# Substitutions in an antibody Fv against phosphotransferase system component IIB

The starting design was an antibody Fv modelled against phosphotransferase system component IIB from Halobacteria. All structures and binding effects described here were computed, and none was measured in a laboratory.

Target: MTTKNILVVCGTSVATSTVVKEALKEKLPERGLDIGTIAKAKATEAPGKVSSGNFDLIVTTTQLNQDKFDIPVIHTTAFMTGIGQDEVLDDIAAALED

Starting design: VH: QVQLQESGPGLVKPSETLSLTCTVSGFSVSGRFLHWVRQAPGKGLEWLGVIFYEDRTKYNTPFTSRLTISVDTSKNQFSLKLSSVTAADTAVYYCARTKKLAFDHWGQGTLVTVSS VL: EIVLTQSPDFQSVTPKEKVTITCRASQSVSNLLHWYQQKPDQSPKLLIKHASTLESGIPSRFSGSGSGTDFTLTINSLEAEDAATYYCQQHSEGRWTFGQGTKLEIK

Here is the predicted structure of the unmutated complex.
């Protein structure tokens, strides 16, 4: 089982990124994943964090310039709306499985 | 080494059920993302569906009423059943695995012809 | 539903030339776009994952680029063995879909 590190990117709201982080921390282990670091960043910070960190996936609620990333990027609002969370968590699990 | 191998009848009559098995070696089928993909003669690849953790499945929209994918962990196999087949279901059928959303291993494929 | 449209459908190519194949998604797939090679009577083979990452064992003449909706597979110095059909593939919202394919033949 390989420990997975996730970067959460949100717009201007600290509360938004905390909601996403707590949902991932709670729900991804139920899908058989070993979750290590879940860090938060603004969109402008994300390239620097990815290059200096050891992240396996970006989950973003805002638009990102995906040209800057060589790891998977999943864009979703499901954690904010409460609609489709389980589907997104399954997609995240599929993106992290190795 | 990872291997997937399809098996099943190569000829199926219209209106009957197409049934295929994928035998897996080199990894356990349990909890993995395991897919069926088909290719009609001279045509492109068509994703049919996937089975994954806790035997959950997702099927491509045109097949939701006719397709069943299941896993047998004791035999390290997973299977496809496609009911009510027509000539349009004639294709090479592949079993395949994804890791990190990409299909990294494929079976050899098996041709299934639907003909009276 | 996301549709992947490849261009061209068919191309006749000369060895040692640079070949470019495109894949356009009907809506953004971020960088979650993968490329496969399929030779006649063979199963598909993964070439490129996540837009630009070369799969282990694939020759360095293959490369991928792009993000969002527009993606490119490049073969920098075509070899005769590269005659095949190429597919792009994405996953989003629980669905795996393929482009229609691009067939390369050697002149």
């Amino acid at each position: 089982m390989t420990t997975k590190n996730i970067l959460v990117v949100c717009g201007t709201s600290v509360a938004t990124s905390t909601v996403v982080k707590e949902a991932l921390k709670e729900k991804l282990p139920e899908r058989g994943l070993d979750i290590g670091t879940i860090a938060k960043a603004k969109a402008t910070e994300a390239p620097g964090k990815v290059s200096s960190g050891n992240f396996d996936l970006i989950v973003t609620t805002t638009q990102l310039n995906q040209d800057k990333f060589d790891i998977p990027v999943i864009h979703t609002t499901a954690f904010m709306t409460g609609i489709g969370q389980d589907e997104v968590l399954d997609d995240i699990a599929a993106a992290l499985e190795d | 080494q990872v291997q997937l191998q399809e098996s099943g009848p190569g000829l199926v009559k219209p209106s009957e059920t197409l049934s295929l098995t994928c035998t897996v070696s080199g990894f356990s089928v349990s909890g993995r993302f395991l897919h069926w993909v088909r290719q009609a003669p001279g045509k492109g690849l068509e994703w049919l569906g996937v089975i994954f953790y806790e035997d959950r499945t997702k099927y491509n929209t045109p097949f939701t009423s006719r397709l069943t994918i299941s896993v047998d962990t004791s035999k390290n196999q997973f299977s496809l059943k496609l009911s009510s087949v027509t000539a349009a279901d004639t294709a090479v059928y592949y079993c395949a695995r994804t890791k990190k959303l990409a299909f990294d291993h494929w079976g050899q494929g098996t041709l299934v012809t639907v003909s009276s | 539903e996301i549709v992947l449209t490849q261009s061209p459908d068919f191309q006749s190519v000369t060895p040692k030339e640079k070949v470019t194949i495109t894949c356009r998604a009907s809506q953004s797939v971020s960088n979650l776009l993968h490329w496969y090679q399929q030779k006649p009577d063979q199963s598909p083979k993964l070439l490129i994952k996540h837009a630009s990452t070369l799969e282990s064992g694939i020759p360095s003449r293959f490369s991928g680029s792009g993000s969002g909706t527009d993606f490119t597979l490049t073969i920098n110095s075509l070899e005769a063995e590269d005659a095949a059909t190429y597919y792009c593939q994405q996953h989003s919202e629980g669905r795996w879909t393929f482009g229609q394919g691009t067939k390369l033949e050697i002149k």

Residues are numbered sequentially along each chain. The heavy-chain loops gathered around the target's last helix and acidic tail, forming salt bridges to target D90, E97 and D98 and covering A93, A94 and A95. Light-chain CDR-L1 lay beside target P72 and the strand beginning at V73, while CDR-L3 hydrogen-bonded to target D91.

## Around the target's last helix

Round 1 tested heavy-chain F52T, and predicted affinity turned out far lower. The phenylalanine, in CDR-H2, had rested against target D90, whereas the threonine variant could not be placed reliably on the target. A small, branched side chain probably could not replace the ring's broad surface.

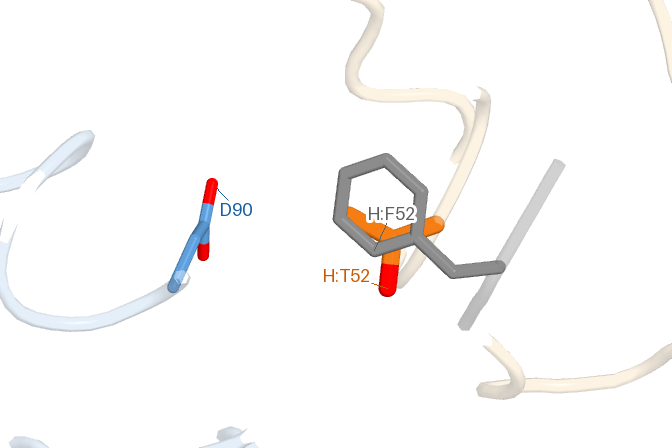
Heavy-chain F52T beside target D90, with the old side chain gray, the new one orange and the target blue. In every panel, a dashed line is a polar contact in that particular model; the text goes by what most predictions agree on, which may be fewer bonds.

In round 2, heavy-chain L101V produced about the same predicted binding as the working design. Both side chains lay against target A94 and A95, suggesting that either aliphatic residue suited this small nonpolar patch. Elsewhere, some light-chain packing against target V73 and Q66 disappeared. Leucine was retained.

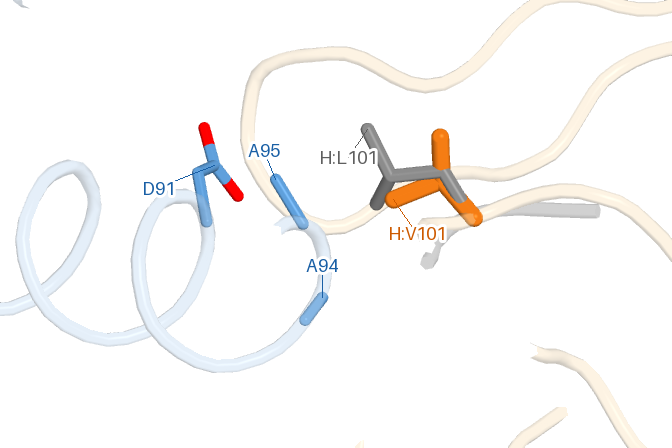
Heavy-chain L101V with target D91, A94 and A95.

With heavy-chain R56H in round 3, the binder was predicted to hold the target far more loosely. The CDR-H2 arginine had formed a salt bridge with target D90, despite lying near the positive target R31. Histidine, shorter and mostly neutral, gave no dependable binding geometry, so the bridge may have been worth more than the repulsion cost.

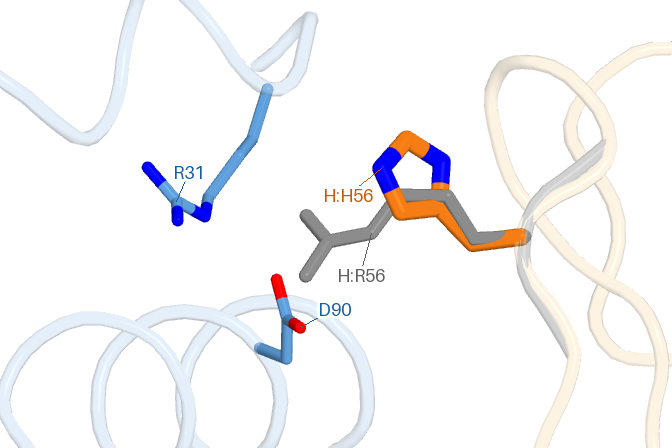
Heavy-chain R56H laid onto the earlier pose, with target R31 and D90.

Computed affinity following heavy-chain T98V, in round 4, came out lower. This CDR-H3 threonine had only grazed target E97, and the variant's placement was uncertain. Valine has a similar shape but lacks the hydroxyl, which may have supported the loop. The target contacts alone did not explain the loss.

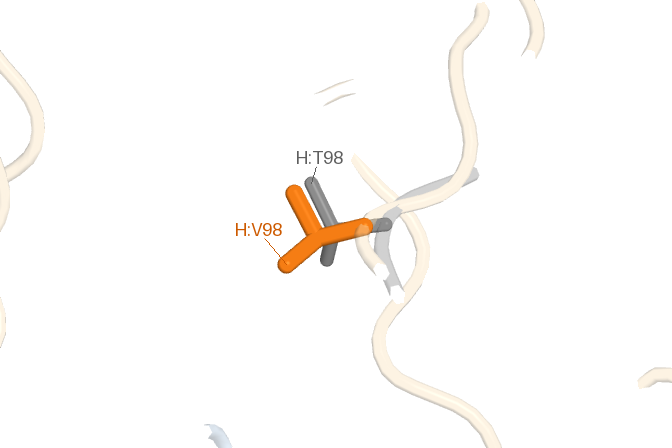
Heavy-chain T98V, with no target residue close enough to draw.

Round 5's light-chain E93S gave looser modelled binding than the working design. The CDR-L3 glutamate had hydrogen-bonded to target D91 through its backbone. Serine could in principle do the same, yet no convincing complex emerged, which suggested an indirect effect, perhaps on loop shape.

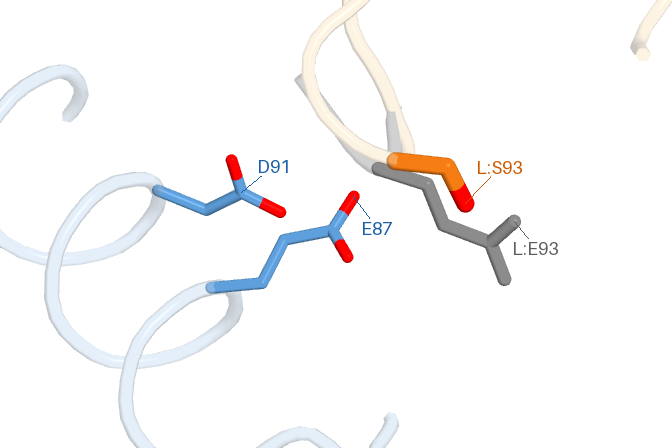
Light-chain E93S laid onto the earlier pose, with target E87 and D91.

## The acidic tail and the helix edge

Once heavy-chain K100S was introduced in round 6, the binder was expected to bind much more loosely. This CDR-H3 lysine, though near the like-charged target K4, had touched target A95, made a backbone-to-backbone hydrogen bond with E97 and formed a salt bridge with D98. Serine offered neither its reach nor its charge, and the variant had no reliable pose.

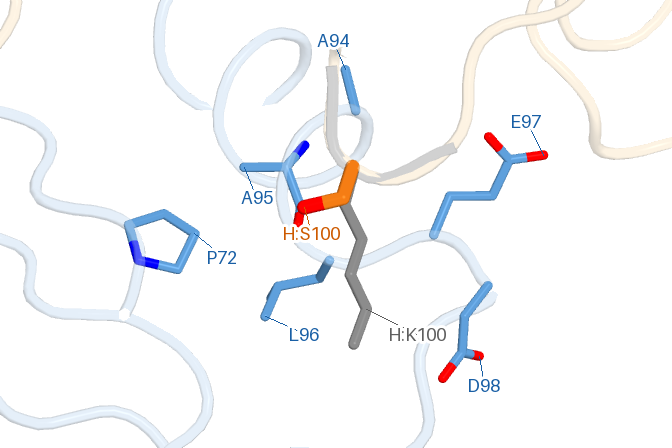
Heavy-chain K100S laid onto the earlier pose, with target A95, E97 and D98.

Round 7 tried heavy-chain K100L, and predicted affinity was again far lower. Leucine offered nonpolar bulk for target A95 but no charge for D98, and the complex could not be modelled with confidence. Bulk alone was apparently insufficient.

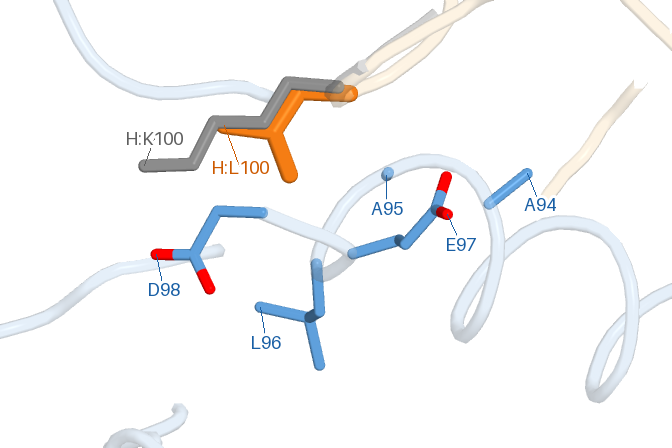
Heavy-chain K100L laid onto the earlier pose, with target residues A94 through D98.

Heavy-chain K100V, in round 8, produced much looser computed binding than the working design. Short, branched valine could not reproduce the salt bridge to target D98, and its variant also lacked a trustworthy placement. Lysine stayed.

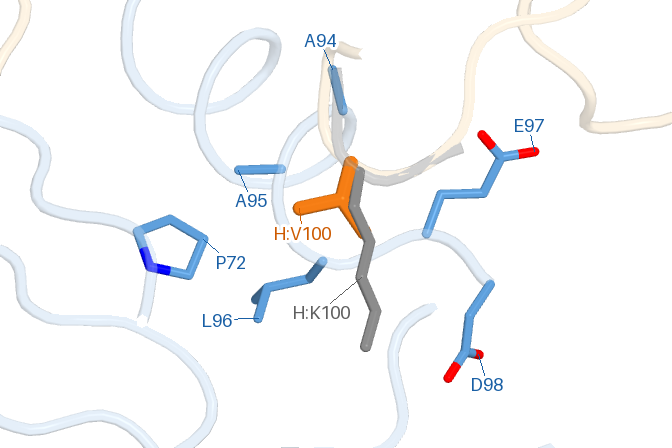
Heavy-chain K100V laid onto the earlier pose, with target A95, E97 and D98.

With heavy-chain K58H in round 9, the binder was predicted to bind far more loosely. The CDR-H2 lysine had only skimmed target E87 and D90, yet histidine left the docking unresolved. Such slight contact did not account for the loss, although longer-range attraction to those acids might have mattered. The starting sequence remained the working design.

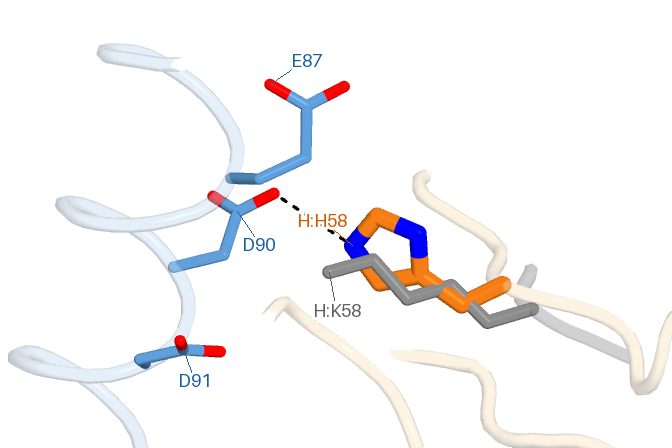
Heavy-chain K58H with target E87, D90 and D91.

## CDR-L1 and CDR-H1

Predicted affinity following light-chain L32N, in round 10, turned out higher. Leucine had leaned on target P72, whereas asparagine hydrogen-bonded to the backbone of target V73. An exposed strand backbone offers polar partners, which probably suited the amide better.

Elsewhere, heavy-chain K100 no longer sat close to target K4, light-chain S30 lost its hydrogen bond to target V73, and light-chain S67 lost its packing against target Q66. L32N entered the working design.

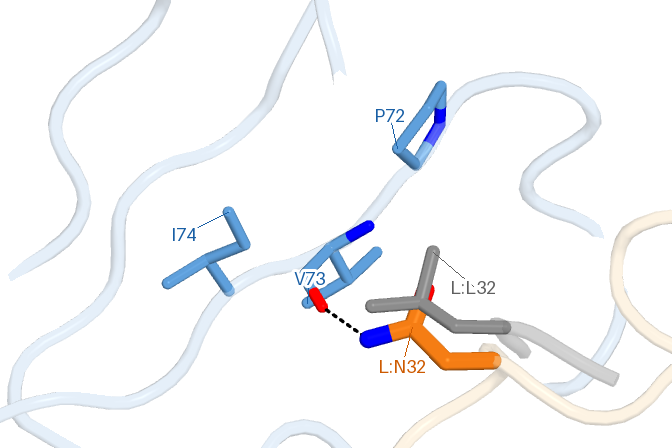
Light-chain L32N with target P72, V73 and I74.

In round 11, heavy-chain R32G produced far looser modelled binding than the updated working design. The CDR-H1 arginine had formed a salt bridge with target E97 and a hydrogen bond to the backbone of target D98. Glycine has no side chain to make either and may also have loosened the loop. No credible pose resulted, and arginine was kept.

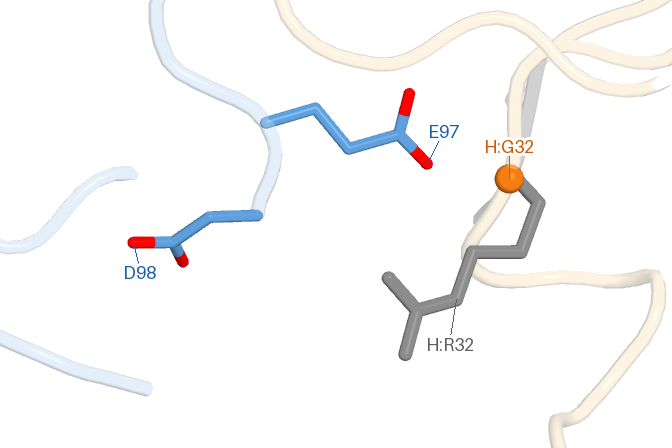
Heavy-chain R32G laid onto the earlier pose, with target E97 and D98.

Once light-chain S30P was made in round 12, the binder was predicted to bind much more tightly. Proline lay against target V73 just as serine had, so the local contact did not explain the gain. Across the interface, heavy-chain R32 gained packing against target E97, and heavy-chain Y53 recovered hydrogen bonds to target R31 and D90 seen in the starting design. Proline restricts the backbone and may have held CDR-L1 in a shape that seated the whole Fv better. S30P was carried forward with L32N.

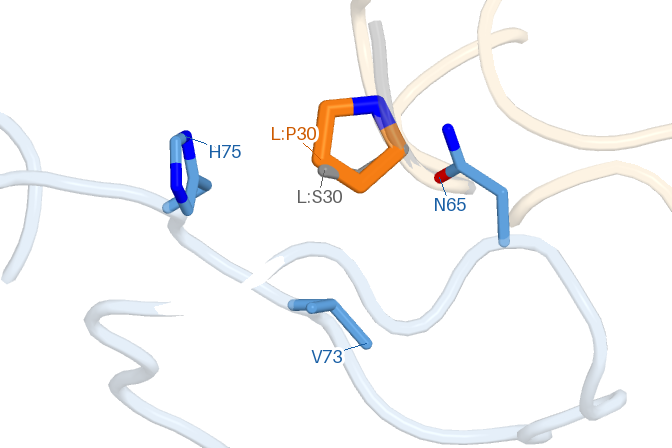
Light-chain S30P with target N65, V73 and H75.

## Polar contacts across the helix, strand and tail

Round 13 tested heavy-chain R56Y, and computed affinity came out lower. The Fv took a different pose, in which tyrosine lay against target Q66 and hydrogen-bonded to D67. These contacts apparently did not compensate for leaving the arrangement in which arginine paired with target D90. As with histidine, the result pointed to a preference for positive charge here.

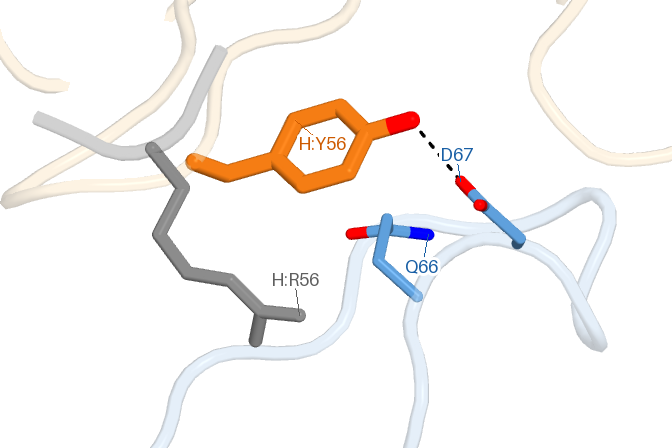
Heavy-chain R56Y with target Q66 and D67, the old binder laid onto the new pose.

Light-chain N31K, in round 14, gave much looser predicted binding than the working design. Asparagine had hydrogen-bonded to the backbone of target F69, I71 and V73 while nestling against P72 and V73. Lysine merely brushed target D67.

The pose shifted, undoing the heavy-chain gains of round 12 and returning heavy-chain K100 to the vicinity of target K4, although light-chain P30 and S67 picked up contacts with target Q66 and D67, respectively. A compact amide, able both to donate and to accept hydrogen bonds, probably fitted this backbone in a way lysine could not.

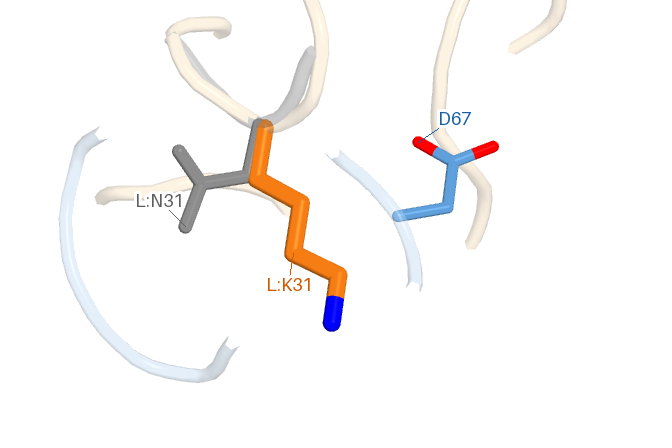
Light-chain N31K with target D67, the old binder laid onto the new pose.

With heavy-chain K100I in round 15, the binder was expected to bind far more loosely. By then, lysine's only clear contact was its backbone hydrogen bond with target E97, yet isoleucine left the pose uncertain. The earlier salt bridge therefore could not explain every loss at this position. General attraction to the acidic tail, or an influence on loop shape, would fit all the replacements tried.

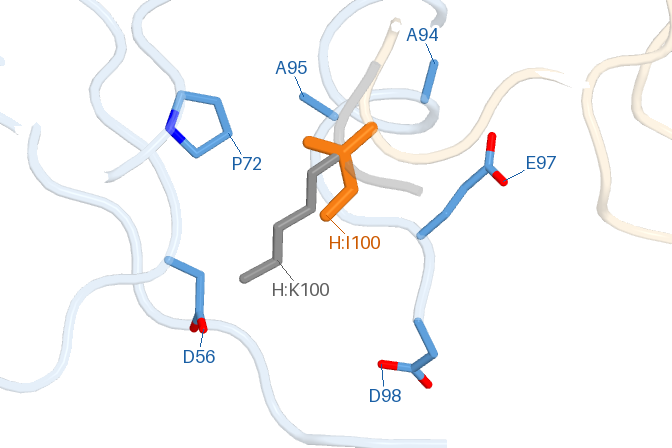
Heavy-chain K100I with target D56, P72, A94, A95, E97 and D98.

Modelled affinity following heavy-chain K58N, in round 16, was far lower. Lysine had made only glancing contact with target E87, but the asparagine variant could not be positioned reliably. Both asparagine and histidine gave up a full positive charge near an acidic surface, a plausible cause that the contacts could not confirm.

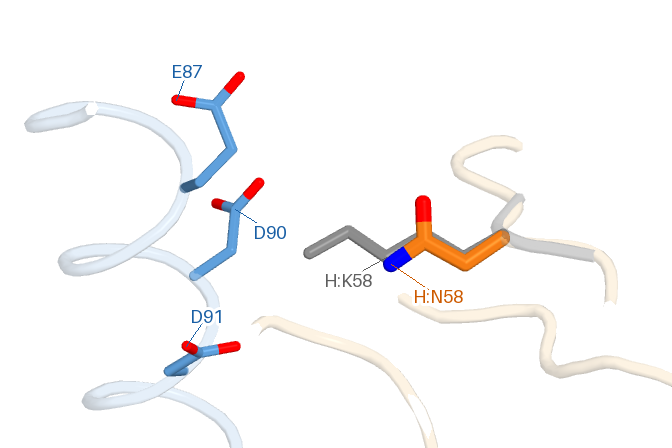
Heavy-chain K58N laid onto the earlier pose, with target E87, D90 and D91.

## The whole interface

The best design of the series carried light-chain S30P/L32N with an unchanged heavy chain. It had a confidently modelled interface and was predicted to bind far more tightly than the start.

Final design: VH: QVQLQESGPGLVKPSETLSLTCTVSGFSVSGRFLHWVRQAPGKGLEWLGVIFYEDRTKYNTPFTSRLTISVDTSKNQFSLKLSSVTAADTAVYYCARTKKLAFDHWGQGTLVTVSS VL: EIVLTQSPDFQSVTPKEKVTITCRASQSVPNNLHWYQQKPDQSPKLLIKHASTLESGIPSRFSGSGSGTDFTLTINSLEAEDAATYYCQQHSEGRWTFGQGTKLEIK

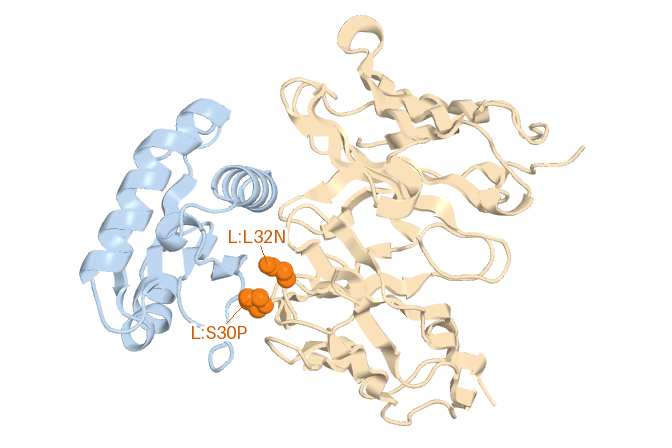
The final complex, with the target pale blue, the binder pale orange and the side chains of light-chain S30P/L32N as orange spheres.

Along the target's acidic helix and tail, the predictions favored long, positive side chains: heavy-chain R32 for target E97, heavy-chain R56 for target D90, and lysines at heavy-chain 58 and 100, even where direct contact was sparse. They also favored an aromatic ring at heavy-chain 52, while either leucine or valine at heavy-chain 101 covered the target's alanines.

Along the strand at target V73, they favored asparagines at light-chain 31 and 32 to bond with the backbone, preceded by proline at 30. The changes to avoid, by these predictions, were removing those heavy-chain positive charges, shrinking heavy-chain F52 and putting lysine at light-chain 31. Heavy-chain T98 and light-chain E93 were also better left in place, although their side chains had no obvious role at the interface.